The target is a bacterial DUF5615 domain-containing protein, or possibly one domain of it.

Target sequence: MRLLLDESLPRKLKAEFTGHDVQTVVEMGWGGVQNGELLRQASQAFDVLITADQNLPSQQRLLALPLAVIVLRPGRIRIDTLRSIIPAILACLDHIQPRSLHMIP

Starting nanobody, numbered sequentially along the chain: QVQLVESGGGLVQAGDSLRLSCAASGRTFSSYTMGWFRQALGKEREFVAVITWGRGLTYYTDSVKGRFTISRDNAKNTVYLQMNSLKPEDTAVYYCARDRNEYGGATYDEEDYEYWGQGTQVTVSS

Predicted structure:
Amino acid sequence: MRLLLDESLPRKLKAEFTGHDVQTVVEMGWGGVQNGELLRQASQAFDVLITADQNLPSQQRLLALPLAVIVLRPGRIRIDTLRSIIPAILACLDHIQPRSLHMIP
Amino acid sequence: QVQLVESGGGLVQAGDSLRLSCAASGRTFSSYTMGWFRQALGKEREFVAVITWGRGLTYYTDSVKGRFTISRDNAKNTVYLQMNSLKPEDTAVYYCARDRNEYGGATYDEEDYEYWGQGTQVTVSS
């Protein structure tokens, strides 16, 4: 799948998603793009947005876009914690649907 | 190369507020994640707060949530830590740090930060 990581996640997490086409907002030239426009642009080029921005779920317009969103709630944004949840993210990706929102854990 | 200088520390009473500043030298400040850490006497240095480069997303260690606010002013190459409702447990040397990688994400990991200030002492008396 085509995965987008936003600025809330360490860049080194990108390598953990083998078998997927992973890009960051920086690689796309979308640094500083506000949430509404980011979601709209992401829906045109990606299947899934992965973020640790826990304020994102309050936006109803997510359900209108052909984009799935995975919101990570790691407790601490540390690489060891993020690596420990990678299997759950990959399992979610196996069955993920457009216009869906998932929280992990 | 890059220098970080903290200021604003001091001795205060429990319940007081204090604002720390961290001035950064050099170019490209706006493209780096910035963090605050602290070290109490006899303890390991611990994460306090982080602010990302782009949208300025903020994250905090649990013990300071609701009391501390990290912010940045990219025009002044400065990051701030507003500390409200200070407790004796907040007594520590506070360090400002800059992510080693341009355009990095948020991170609590001390080893992801390359440049560190010399620290400013905050002492909270009961």

All structures and effects on binding described here are computational predictions that have not been tested in the lab.

## Round 1: Y103R/A106G/D109E

Three replacements in the nanobody's CDR3 loop, Y103R/A106G/D109E, are expected to reduce affinity sharply. In the starting design, Y103 rests against target V26, A106 makes a backbone hydrogen bond with target E7 and touches I77, and D109 forms a salt bridge with target R78 and a hydrogen bond to the I79 backbone. The variant has no reliable modeled position on the target, so its contacts are unknown and no single replacement can be blamed. The starting design stays.

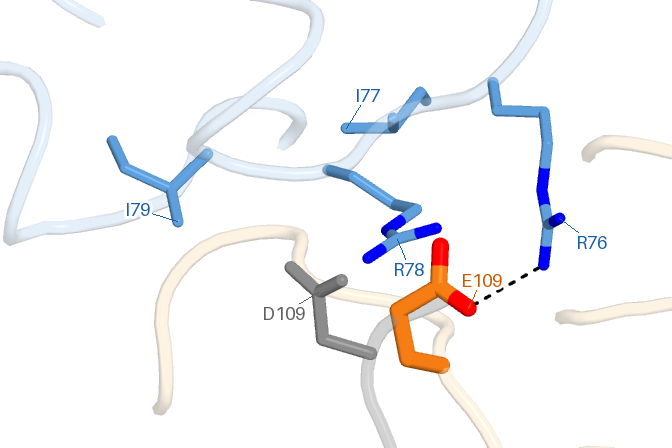
Binder replacement D109E near target R76, I77, R78 and I79, with the old side chain in gray, the new one in orange and the target in blue. These views use one predicted model apiece and draw its polar contacts as dashes; the text counts only contacts that most of the models share.

## Round 2: S31T/G105Y/T107S

S31T in CDR1 joins G105Y/T107S in CDR3, and the combination is predicted to improve binding. Binder position 31 makes no consistent contact before or after, and position 107 only grazes target I77. At 105, a glycine that skimmed the surface becomes a tyrosine lying against target L9, P10 and I77.

Covering those nonpolar side chains with a ring is a plausible source of the gain, though this round cannot separate the three replacements. The gain comes even as binder D109 loosens its hold on target R78 and I79, and binder D112 loses a salt bridge to target K12. S31T/G105Y/T107S becomes the best design so far.

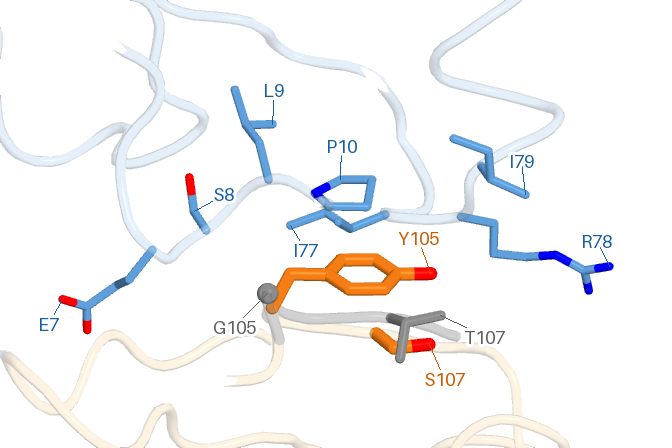
G105Y and T107S, shown with target residues including L9, P10 and I77.

## Round 3: R55V/S107K/D109T

R55V in CDR2, combined with S107K/D109T, brings a large predicted loss. Binder R55 forms salt bridges with target D6, E7 and D53 and a hydrogen bond to N35, none of which a valine side chain can supply. Binder S107 and D109 have only glancing contacts to give up. That makes R55V the natural suspect, but the complex cannot be modeled with confidence and the cause stays open. The replacements are dropped.

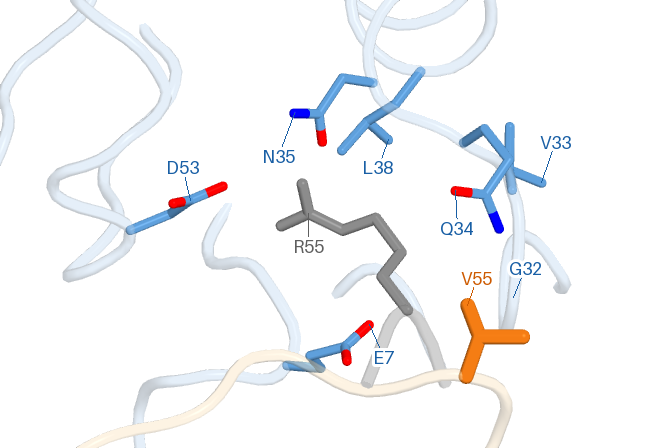
R55V laid onto the earlier design's pose, near target E7, N35 and D53.

## Round 4: Y59R

On its own, Y59R in CDR2 is predicted to be strongly deleterious. Binder Y59 hydrogen bonds to the backbone of target A52 and sits against A52 and I77. Arginine can donate hydrogen bonds too, but it brings a flexible, charged side chain to a partly nonpolar spot, which may be why no convincing bound arrangement emerges. Y59 stays.

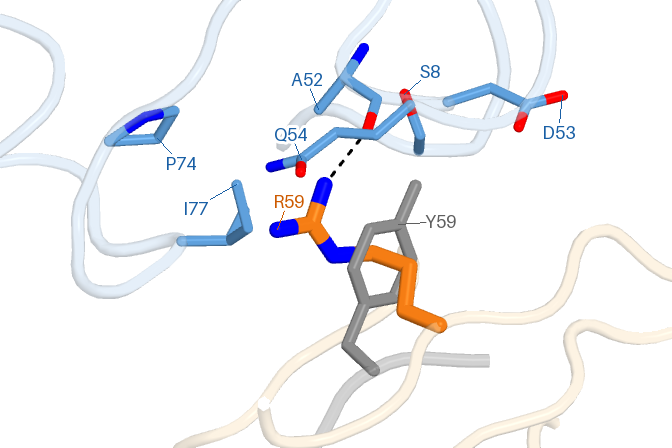
Y59R beside target A52, D53 and I77.

## Round 5: Y105K

Y105K is expected to reduce affinity greatly. The binder's tyrosine covers target L9, P10 and I77, while the lysine variant cannot be placed reliably. Lysine lacks the ring's broad face, and its charge would be costly to bury against these residues. The tyrosine is kept.

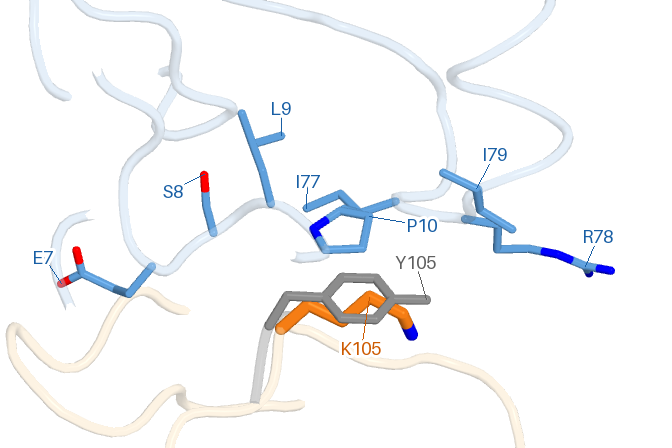
Y105K with target L9, P10, I77 and their neighbors.

## Round 6: Y59S

The prediction for Y59S is a loss, though a milder one than for Y59R. Serine retains a hydroxyl, but its short side chain makes no hydrogen bond to target A52 and only brushes I77. Elsewhere in CDR2, binder T52 loses contact with target E7, and R55 loses its backbone hydrogen bond to that residue. The tyrosine seems to help seat the whole loop, and it remains in place.

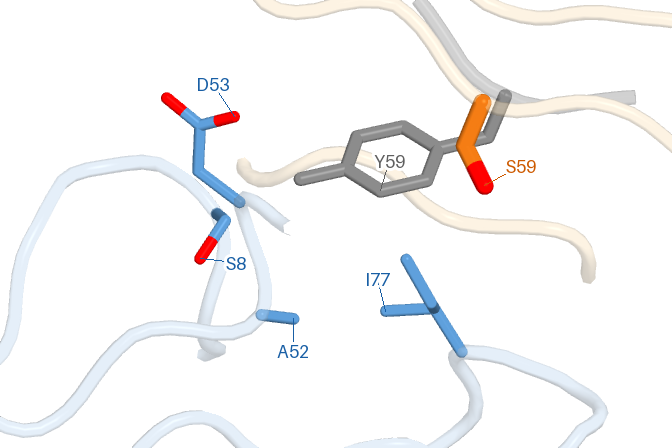
Y59S near target S8, A52, D53 and I77.

## Round 7: R55S/Y105L/Y108E

Together, R55S/Y105L/Y108E are predicted to impair binding severely. Serine removes the binder's charge at the target's acidic cluster, and leucine offers target L9 and P10 less surface than tyrosine. Binder Y108 lies along target R76, I77 and R78 and shares a backbone hydrogen bond with I77. Glutamate might seem a match for those arginines, but without a trustworthy model of the complex, its effect cannot be told from the others. None is retained.

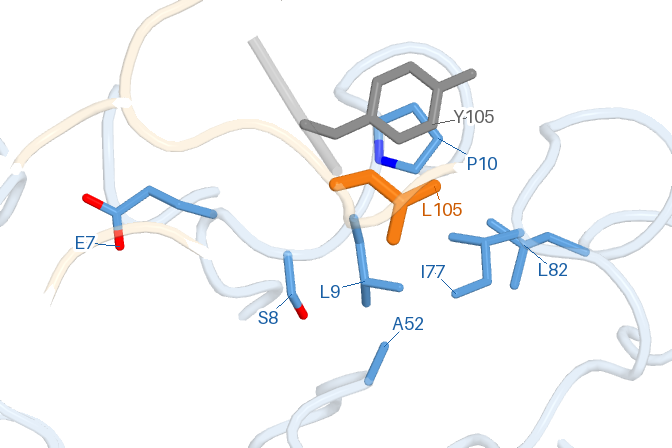
Y105L among target L9, P10, I77 and L82.

## Round 8: R55F/Y105R/D109Y

A large loss is predicted for R55F/Y105R/D109Y. Phenylalanine cannot reproduce the salt bridges of binder R55, and arginine at 105 brings a charge to the nonpolar patch, as lysine did in round 5. D109Y adds bulk where the binder only grazed target R78. The variant's placement is too uncertain to show which matters most, and the best design so far is unchanged.

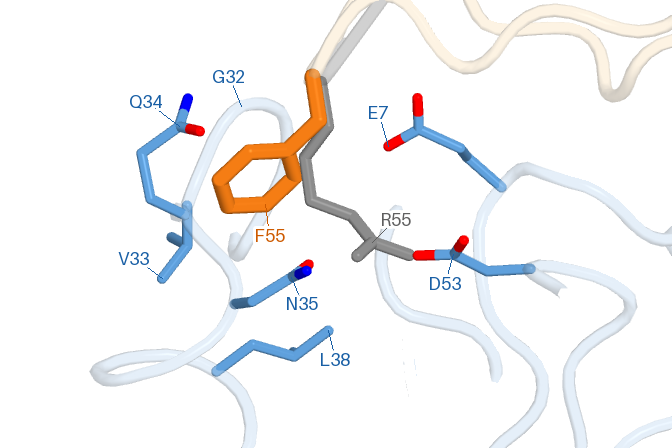
R55F superimposed on the earlier design's pose, with target E7, N35 and D53.

## Round 9: R55L/Y59L/Y105F

R55L/Y59L/Y105F is expected to reduce affinity substantially. All three binder side chains lose their polar groups, including those that pair R55 with the target's acids and Y59 with the target A52 backbone. No dependable complex results. Y105F preserves the ring and could be harmless alone, but this combination cannot tell us, and the whole set is discarded.

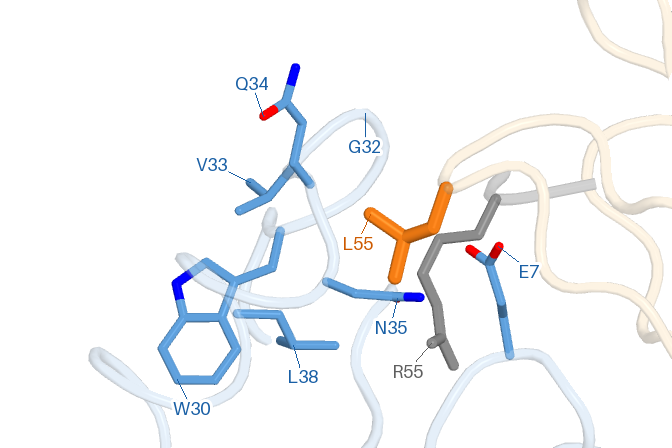
R55L near target E7, V33, N35 and L38.

## Round 10: Y105G

Y105G restores the starting residue and is predicted to be deleterious. Glycine makes only faint contact with target E7 and L9, giving up the tyrosine's cover of L9, P10 and I77. Binder Y59 also stops resting against target A52.

Because S31T/T107S are still present, this round isolates the tyrosine and supports its role in the round 2 gain. Glycine fares less badly than lysine, suggesting that an empty patch costs less than an ill-suited side chain. Y105 is kept.

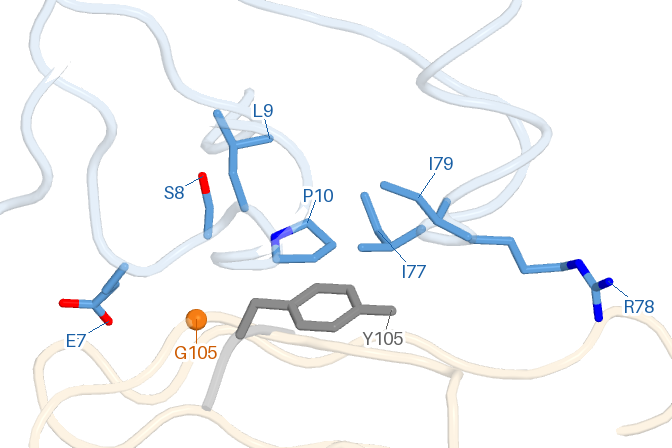
Y105G with target E7, L9, P10 and I77.

## Round 11: Y59A

With Y59A, affinity is expected to fall. Alanine makes no lasting contact with the target, and binder T52 again loses its hydrogen bond to target E7. The resemblance to Y59S suggests that this position needs the tyrosine's reach, with a ring to meet target I77 and a hydroxyl held out toward A52. The replacement is dropped.

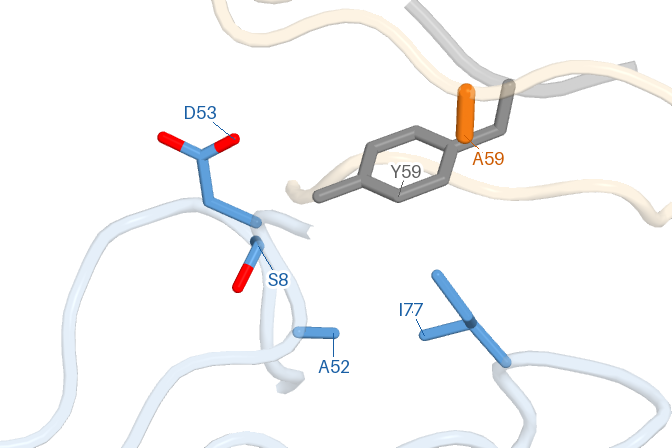
Y59A near target A52, D53 and I77.

## Round 12: S107M/Y108A/D109N

Replacing three consecutive CDR3 residues, S107M/Y108A/D109N, is predicted to be highly deleterious. Of the original trio, only Y108 has substantial contact, along target R76, I77 and R78. Alanine could in principle keep the backbone hydrogen bond, but it lacks the ring. That is a likely contributor, although the model is too uncertain to clear the other two replacements. All three are set aside.

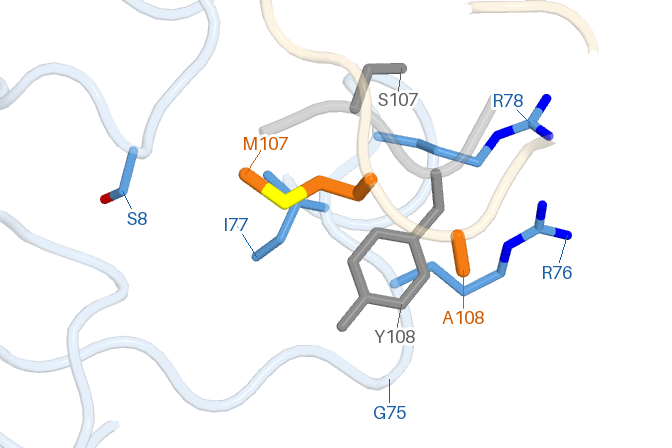
Y108A and S107M alongside target R76, I77 and R78.

## Round 13: R55Y

R55Y alone gives a large predicted loss, with no credible bound pose. This isolates a position that earlier rounds changed only in combination. Tyrosine is large and can hydrogen bond, but it has no positive charge to offer target D6, E7 and D53. The need for that charge would also fit the losses in variants carrying valine, serine, phenylalanine or leucine here. Binder R55 stays.

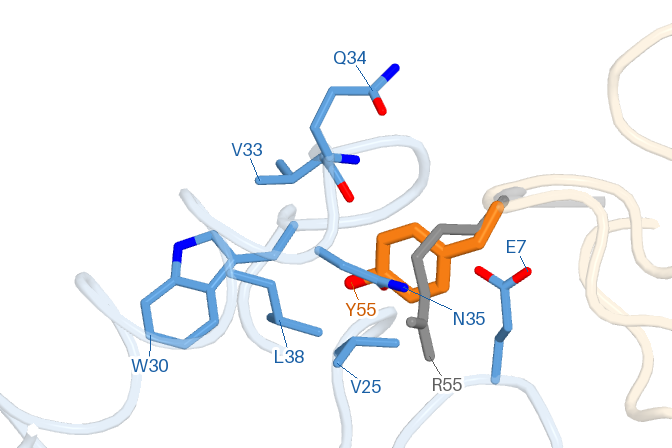
R55Y near target E7, V33, N35 and L38.

## Round 14: Y108W

Y108W is expected to enhance affinity. Tryptophan keeps the backbone hydrogen bond with target I77 and still lies against R76 and I77, though no longer against R78. Nearby, binder Y105 gains a hydrogen bond to the backbone of target I79. The larger ring may fit better over isoleucine and the nonpolar stem of arginine, letting CDR3 settle a little differently. Y108W is carried forward into the best design so far.

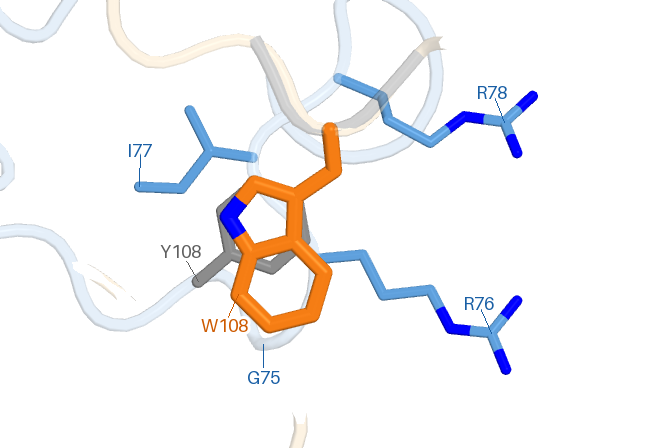
Y108W beside target G75, R76, I77 and R78.

## Round 15: Y103D

Binding is predicted to be badly impaired by Y103D. Binder Y103 has a modest-looking role against target V26, yet the aspartate variant yields no reliable complex. A short, charged side chain is a poor partner for valine, and the ring may also support the shape of CDR3. Round 1, which put arginine here, fits the same reading. Y103 is retained.

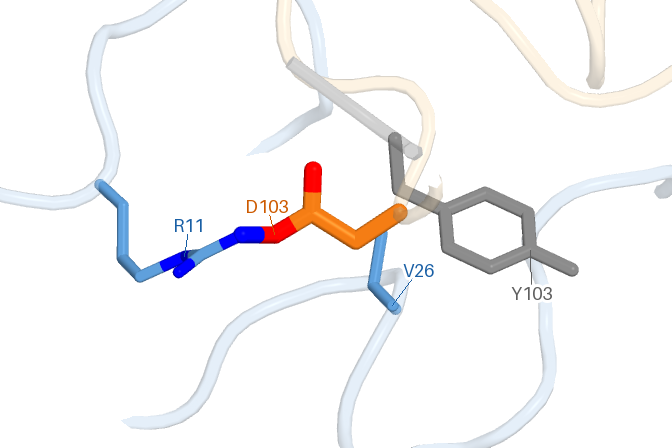
Y103D with target R11 and V26.

## Round 16: R55N/Y103I/W108H

R55N/Y103I/W108H is expected to reduce affinity markedly. Asparagine is polar but cannot form the salt bridges of binder R55. Isoleucine removes the ring next to target V26, and histidine shrinks the one along target R76 and I77. With the binder's position unresolved, the loss cannot be divided among them, and the round 14 design stands.

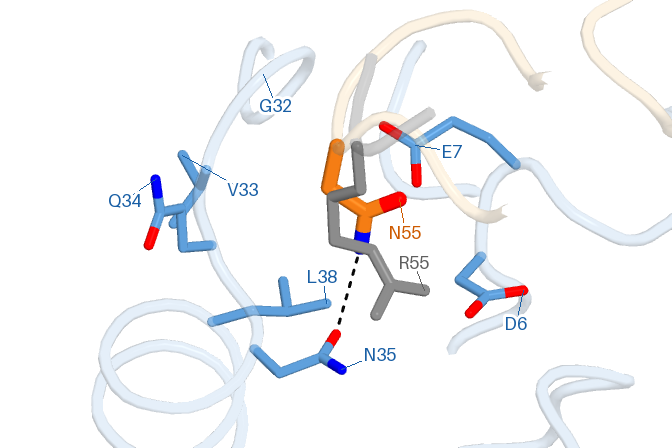
R55N near target D6, E7 and N35.

## Round 17: R55F/L57Q/Y105I

The combination R55F/L57Q/Y105I produces a steep predicted loss. Besides removing the charge at binder position 55, it makes a polar residue of L57, which nestles against target E7, S8 and D53. Isoleucine also displaces Y105, which in the best design so far spans target S8 to P10 and I77 to I79. The model offers no firm placement, so tolerance for L57Q or Y105I alone remains unknown. None is kept.

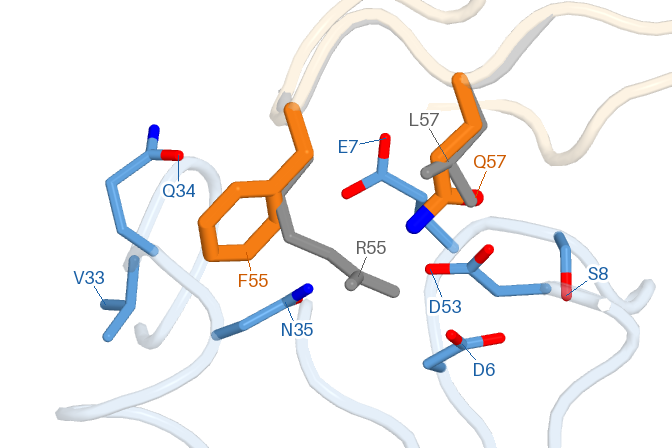
R55F and L57Q laid onto the earlier design's pose, with target D6, E7, S8 and D53.

## Round 18: D109Y

By itself, D109Y is predicted to be strongly deleterious. Locally it looks attractive: where aspartate only skimmed target R78, tyrosine lies against it and forms a hydrogen bond. However, binder Y105 loses its contact with target S8 and its hydrogen bond to I79, and binder A106 comes away from target I77.

The new ring may disturb the rest of CDR3, and the lost negative charge may have complemented the target's arginines. The contacts do not fully explain so large a loss. D109 stays.

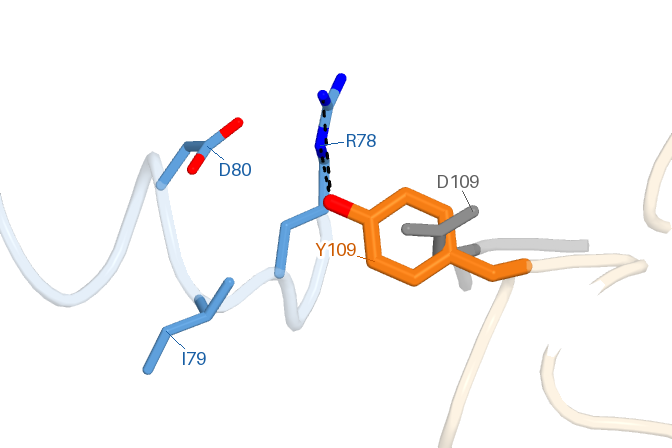
D109Y beside target R78, I79 and D80.

## Round 19: G56Y

G56Y in CDR2 is predicted to be beneficial. Like the glycine before it, the tyrosine makes only marginal contact with target E7. Meanwhile, binder R55 loses its salt bridge to E7 and binder A106 loses contact with target I77, so the contacts do not explain the gain. An effect on the shape of CDR2 is possible but speculative. G56Y is kept.

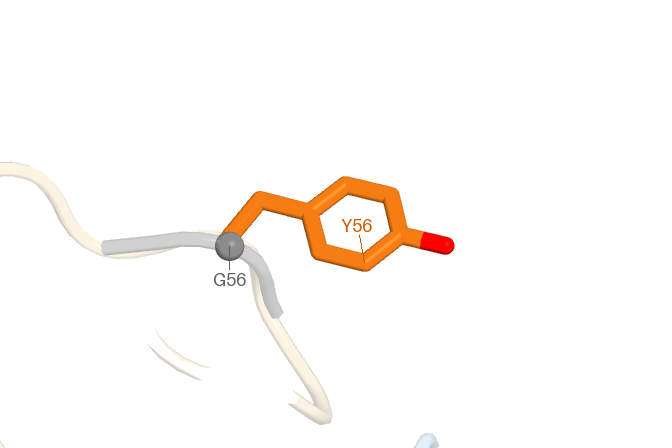
G56Y, with no target residue close enough to be drawn.

## The final design

The best design overall carries S31T/G56Y/G105Y/T107S/Y108W. It is predicted to bind far better than the starting nanobody, and its interface is modeled with confidence.

Final sequence: QVQLVESGGGLVQAGDSLRLSCAASGRTFSTYTMGWFRQALGKEREFVAVITWGRYLTYYTDSVKGRFTISRDNAKNTVYLQMNSLKPEDTAVYYCARDRNEYGYASWDEEDYEYWGQGTQVTVSS

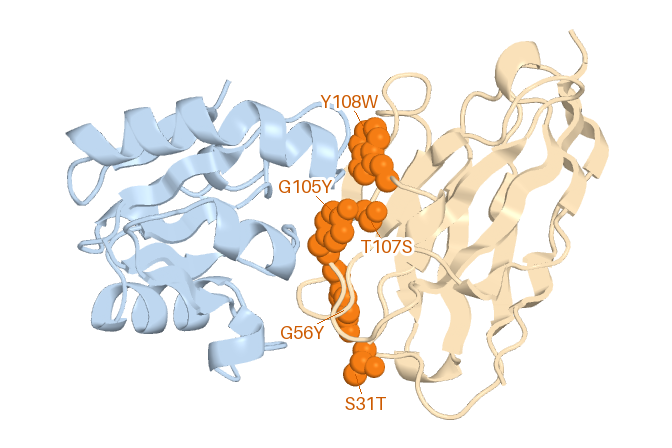
The final complex, with the target in pale blue, the binder in pale orange and the side chains that differ from the start as orange spheres.

## What this target wants

At the target's acidic cluster, the predictions favor arginine at binder position 55. In the final model it forms salt bridges with target D6 and D53 and a hydrogen bond to N35, while binder T52, W53, G54 and L57 gather around target E7. Every variant lacking this arginine has a large predicted loss, though only R55Y tests the position alone.

Across the nonpolar surfaces, the predictions favor aromatic side chains on the binder. Y59 meets target I77 and hydrogen bonds to the A52 backbone, Y103 rests on target V26, and Y105 covers target S8, L9, P10 and I77. Tryptophan is preferred to tyrosine at 108, where it lies along target G75 to I77 and keeps a backbone hydrogen bond. Tyrosine is also favored over glycine at binder position 56, for unclear reasons, while S31T and T107S have no demonstrated benefit of their own.

The predictions argue against charged replacements at binder positions 59, 103 and 105, and against small side chains at 59 and 105. They also prefer aspartate to tyrosine at 109, where a ring gains contact with target R78 as neighboring CDR3 residues lose theirs.